Client: The target is a pyridoxamine 5'-phosphate oxidase family protein from a Chitinophagaceae bacterium: MPAIKSNPVRGSLNSMRDMILSSATPLFTSSLTKRPVPMKPHGDSLVEPDGSILFFVDGCVLSRVDGRTHRAQLFYANGRETSYLSVTGNVELVNDPDTIRGCRNRQTVAGAIADTDVLVKVTPVTAFCWNTRTGELVPLIKPAG

The starting design is a 94-residue minibinder: MEEEELLAELAEIKKKIPKRNPANKEIYREFSEILDEIEDEEESSIEDFADYFERLLELANSFAEIVANSDDPEDKEIFNLMMALLKILAARLQ

Where does it sit?

Consultant: Binder helices 3 and 4 lie across the target's strands, covering a largely nonpolar surface that includes L27, F75, Y84, F128, W130 and L137. All structures and binding changes here are predictions, not measurements.

Client: Does the E47->D, K76->A variant bind less well than the start?

Consultant: Yes, it is predicted to bind less well. Originally, E47 forms a salt bridge with target R35, and K76 hydrogen-bonds to the backbone of target G135. Shortening them may break both links, but the variant has no reliable pose to check.

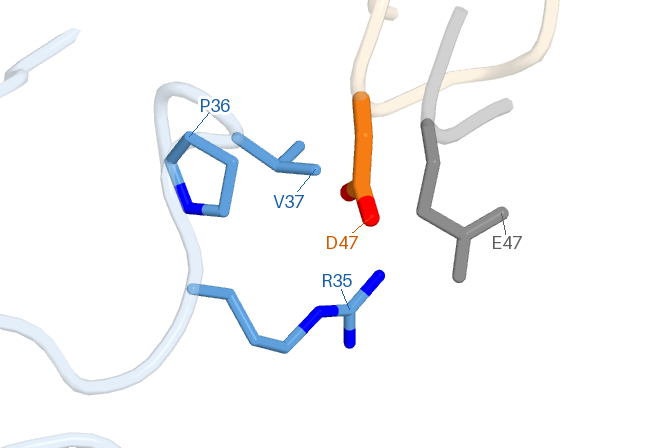
E47->D near target R35, with the old side chain gray, the new one orange and target residues blue. Only one of the repeated predictions is pictured each time, with dashes for its possible hydrogen bonds; only those that persist from model to model count as bonds in the text.

Client: What happens to affinity with N69->L and N80->L?

Consultant: Predicted affinity falls sharply. N69 has no lasting contact, but N80 hydrogen-bonds to target W130, which a leucine side chain cannot do. That explanation is tentative, as the variant's placement is uncertain.

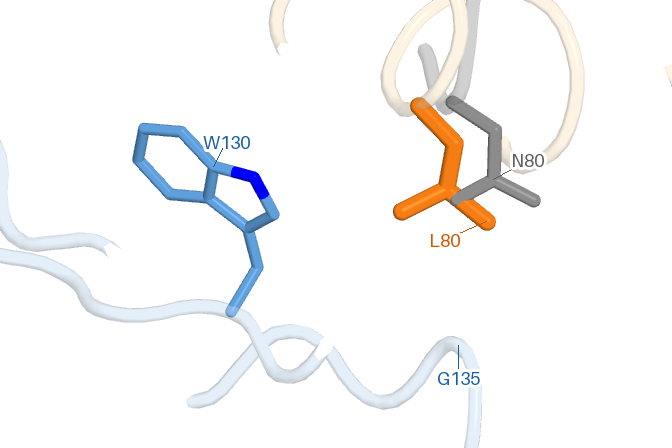
N80->L near target W130 and G135.

Client: Do E58->D and F79->Y bring a gain in affinity?

Consultant: No, they reduce computed affinity. D58 gains a hydrogen bond to target Q73, while Y79 keeps target W130 and L137 but loses F128. Its added hydroxyl may suit this nonpolar patch poorly.

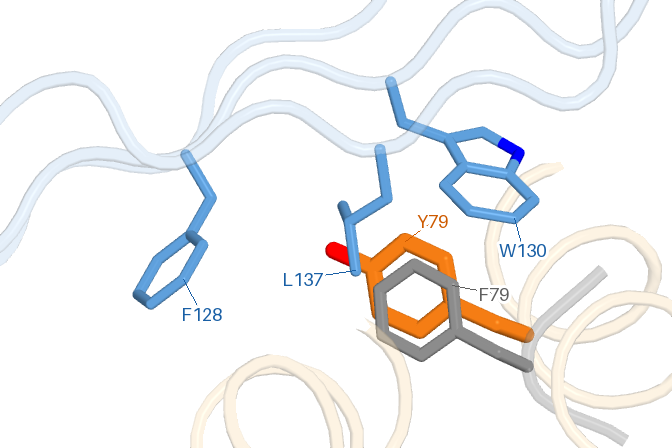
F79->Y with target F128, W130 and L137.

Client: Would F53->H, E58->Q and M83->P make binding worse or better?

Consultant: Much worse in the predictions, with no dependable pose. F53 normally rests against target L27, P38 and F75, and M83 against Y84 and W130. Histidine is more polar, and proline probably disrupts helix 4.

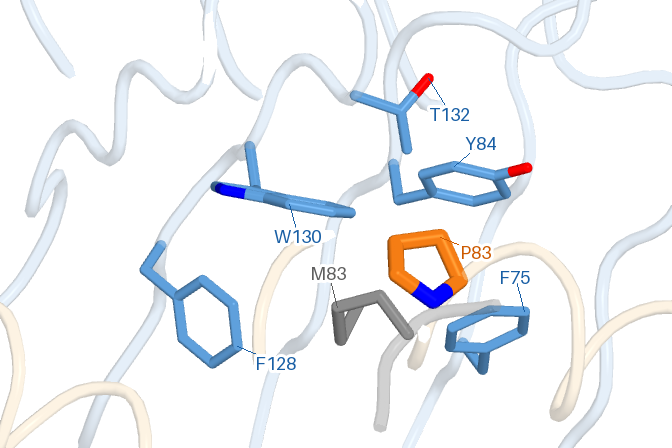
M83->P, overlaid on the earlier pose, near target Y84 and W130.

Client: Are A50->V, A64->Q and A68->R harmful or helpful?

Consultant: Very harmful, the predictions suggest. On helix 3, A50 touches target P38, A64 touches F128, and A68 grazes L137 and P139. Larger residues may crowd the interface, though their placement is unresolved.

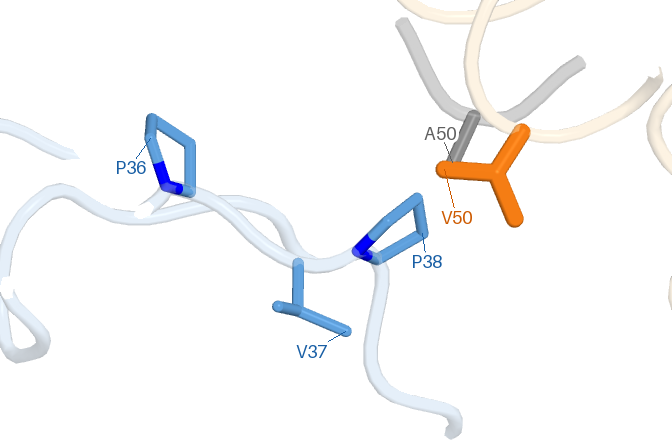
A50->V beside target P36, V37 and P38.

Client: Is the E42->P, A84->L variant an improvement?

Consultant: No, it is predicted to be on par. Neither loop position 42 nor helix position 84 steadily engages the target, before or after. The start remains the best design so far.

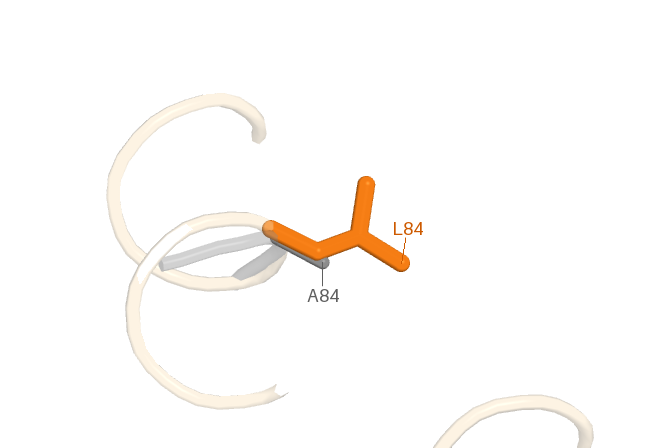
A84->L, with no target residue close enough to draw.

Client: Does the E47->D, F79->Y, L86->F variant bind less well?

Consultant: Yes, its modelled binding is far weaker. The original residues meet target R35, the F128 patch and F75, respectively. Without a trustworthy pose, the damage cannot be traced to any one substitution.

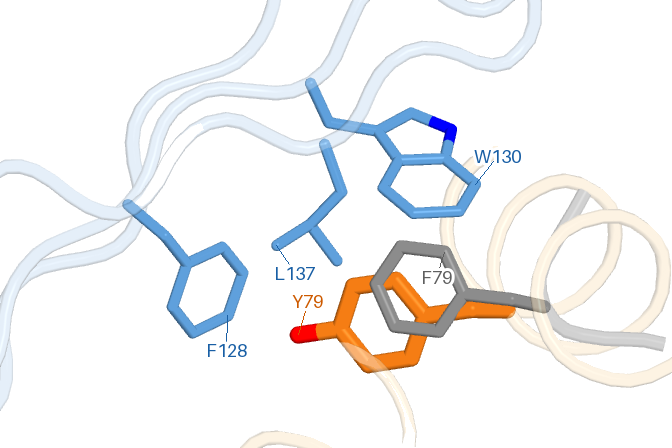
F79->Y near target F128, W130 and L137.

Client: What happens to affinity with L7->R, N80->M and M83->I?

Consultant: It is expected to fall. Position 7 stays off the interface. M80 touches target T132 but gives up the hydrogen bond to W130, and I83 keeps target W130 but loses Y84. A new hydrogen bond from binder K87 to target Y84 apparently does not compensate.

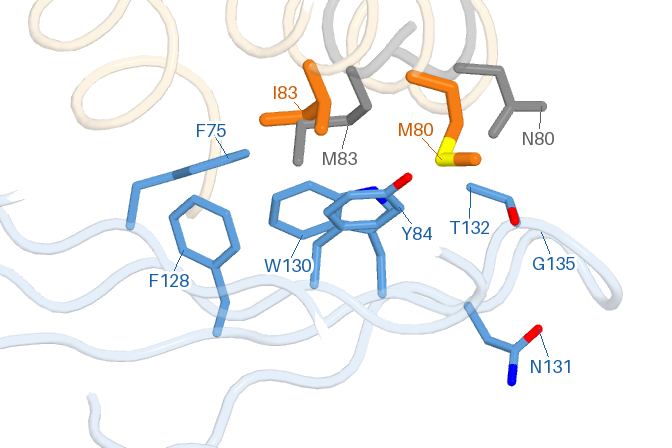
M83->I and N80->M near target Y84, W130 and T132.

Client: Is M83->I alone a gain-of-affinity substitution?

Consultant: No, it lowers predicted affinity. With these neighbors, flexible methionine may span target Y84 and W130 better than branched isoleucine, although the new pose is uncertain.

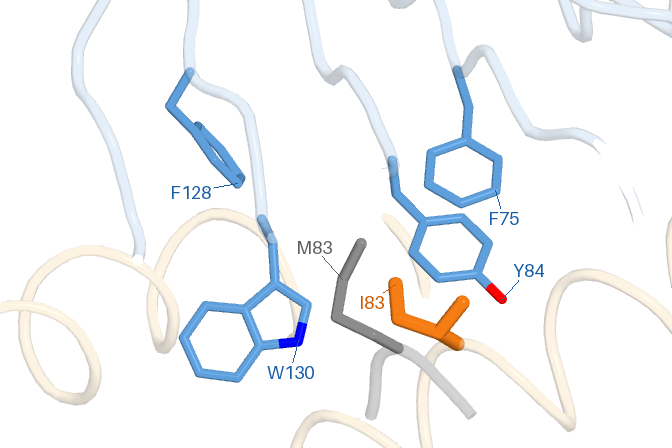
M83->I among target F75, Y84, F128 and W130.

Client: Would E65->L make binding worse or better?

Consultant: Neither, as modelled. Leucine leans on target K142, which glutamate only brushes, but this brings no evident benefit and is not kept.

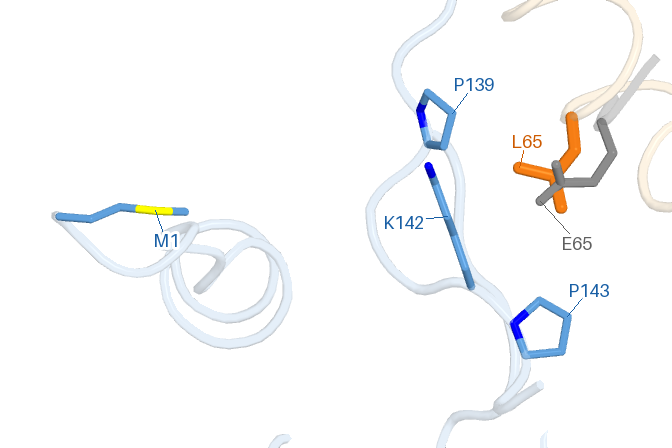
E65->L near target P139 and K142.

Client: Is E54->I harmful or helpful?

Consultant: Very helpful, according to the predictions. On helix 3, E54 only skims target P36 and Q73, whereas isoleucine packs against T29. It probably extends the nonpolar face beside binder F53 and avoids partly burying a charge. This becomes the best design so far, and the next edits build on it.

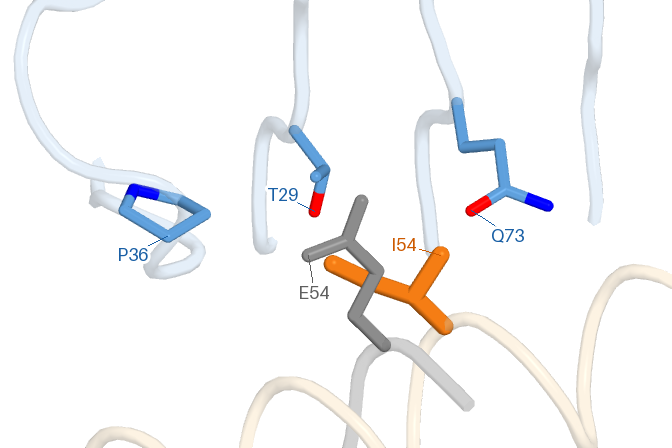
E54->I with target T29, P36 and Q73.

Client: Is adding N80->Q and K87->A an improvement?

Consultant: Yes, a predicted improvement, and both carry forward. Q80 lies against target W130 instead of hydrogen-bonding to it, and A87 preserves the contact with target Y84 without lysine's charge. The contacts do not clearly explain the gain.

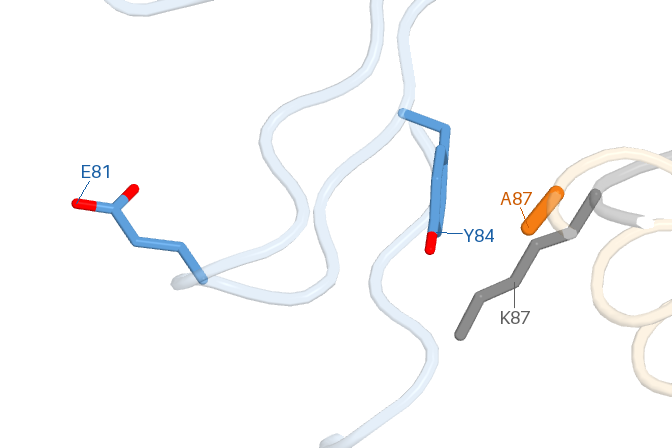
K87->A near target E81 and Y84.

Client: Does the E58->T, A64->V, V67->W variant bind less well than the best design so far?

Consultant: Yes, far less well, as computed. T58 gains a hydrogen bond to target Q73 and V64 reaches L137, but W67 loses valine's contact with L137. Binder K76 also releases target G135. Tryptophan may be too bulky to fit here.

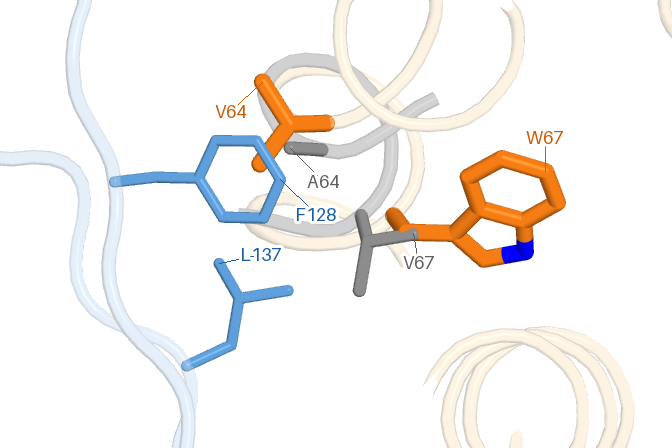
A64->V and V67->W with target F128 and L137.

Client: What happens to affinity with K19->L, F79->Y and M83->I?

Consultant: Predicted affinity drops steeply. Loop position 19 has no lasting contact either way. In the best design so far, F79 and M83 both touch target F128, and neither replacement does, which may account for the drop.

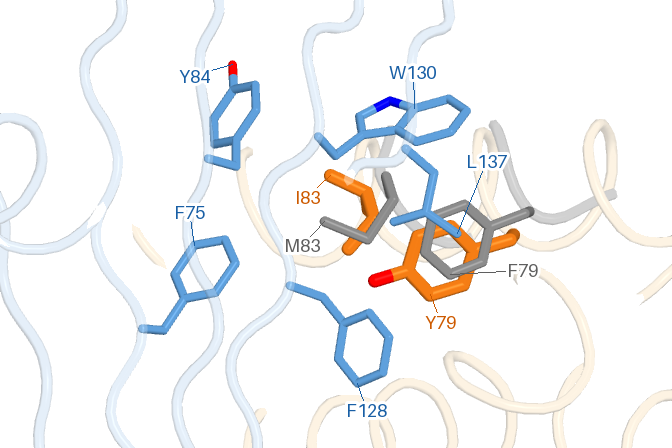
F79->Y and M83->I near target Y84, F128 and W130.

Client: Do F79->S, M83->I and A90->M bring a gain in affinity?

Consultant: Yes, computed affinity improves, and all three are kept. A90 touches only target F75, while methionine also reaches P26, L27 and A77. S79 trades aromatic packing for a hydrogen bond to target W130, and I83 keeps W130 while exchanging F128 for F75 and Y84. Since M83->I alone hurts the starting design, its new neighbors may accommodate it or outweigh its cost.

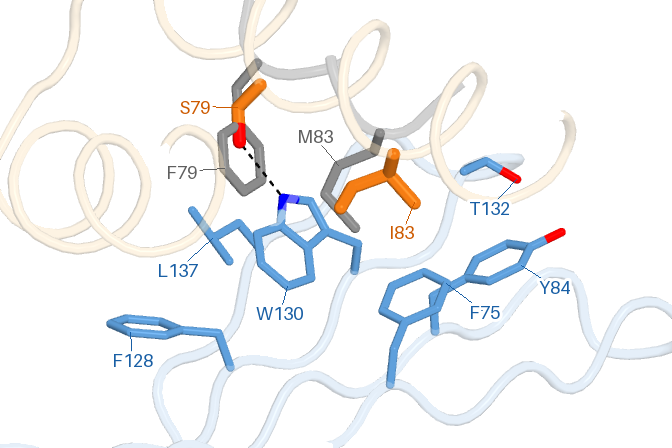
M83->I and F79->S with target F75, Y84 and W130.

Client: Would A60->L and Q80->N make binding worse or better?

Consultant: Worse, by prediction. L60 makes fuller contact with target W130. However, Q80 now hydrogen-bonds to the backbone of target G135 and E136, and asparagine, perhaps too short to do so, touches T132 instead.

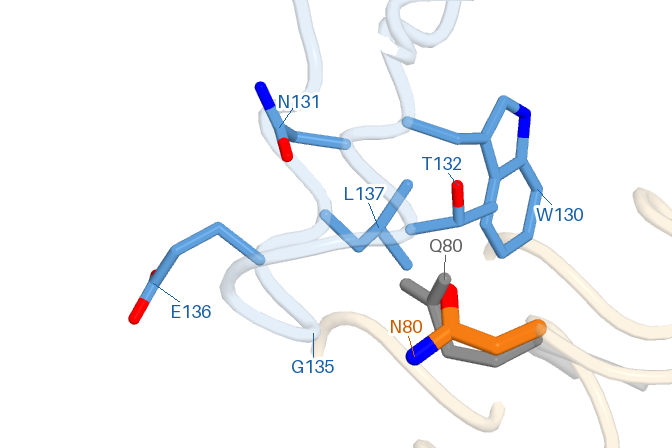
Q80->N near target T132, G135 and E136.

Client: Are F53->L, L57->V and E65->D harmful or helpful?

Consultant: They are predicted to be very harmful. L53 keeps target F75 but loses L27 and P38, and V57 leaves target Q73 and F75 for F128. The binder shifts, and its N61 loses hydrogen bonds to target Q73 and S86. D65 forms a salt bridge with target K142, seemingly too little to offset the lost packing.

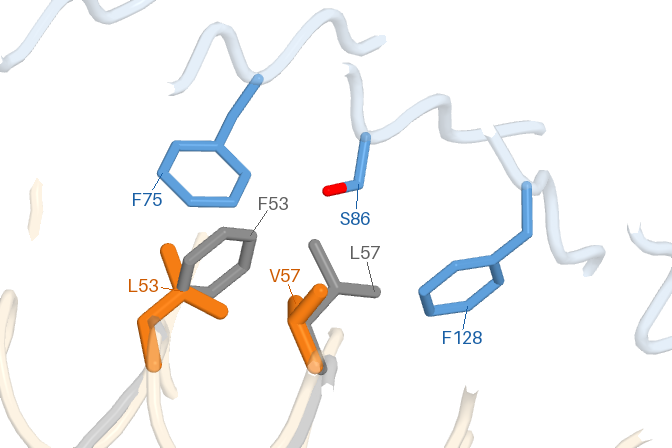
L57->V and F53->L near target F75, S86 and F128, with the old binder overlaid on the new pose.

Client: Which design is best overall?

Consultant: The one carrying E54->I, F79->S, N80->Q, M83->I, K87->A and A90->M. Its interface is confidently modelled, and it is predicted to bind far better than the start: MEEEELLAELAEIKKKIPKRNPANKEIYREFSEILDEIEDEEESSIEDFADYFIRLLELANSFAEIVANSDDPEDKEISQLMIALLAILMARLQ

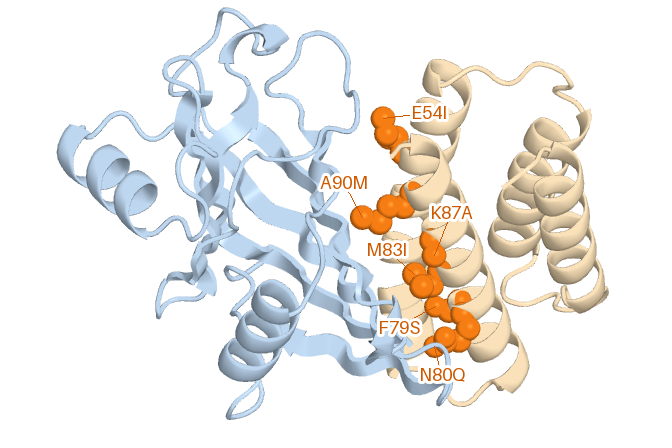
The final complex, with the target pale blue, the binder pale orange and changed side chains as orange spheres.

Client: What does this target want from a binder?

Consultant: The predictions favor broad nonpolar coverage around target L27, P38 and F75. That means aromatic F53 and aliphatic I54 and L57 on helix 3, with I83, L86 and a long M90 on helix 4. Only I54 has its benefit isolated by a single substitution.

They also favor polar side chains that reach a partner: N61 to target Q73 and S86, S79 to target W130, and Q80 to the backbone of target G135 and E136. Small residues appear to suit binder positions 50, 64, 67, 68 and 87.

They argue against tyrosine at 79, proline within helix 4, tryptophan at 67 and smaller residues at 53 and 57, although those warnings come from combined substitutions. Isoleucine at 83 is disfavored alone, so judge it together with its neighbors.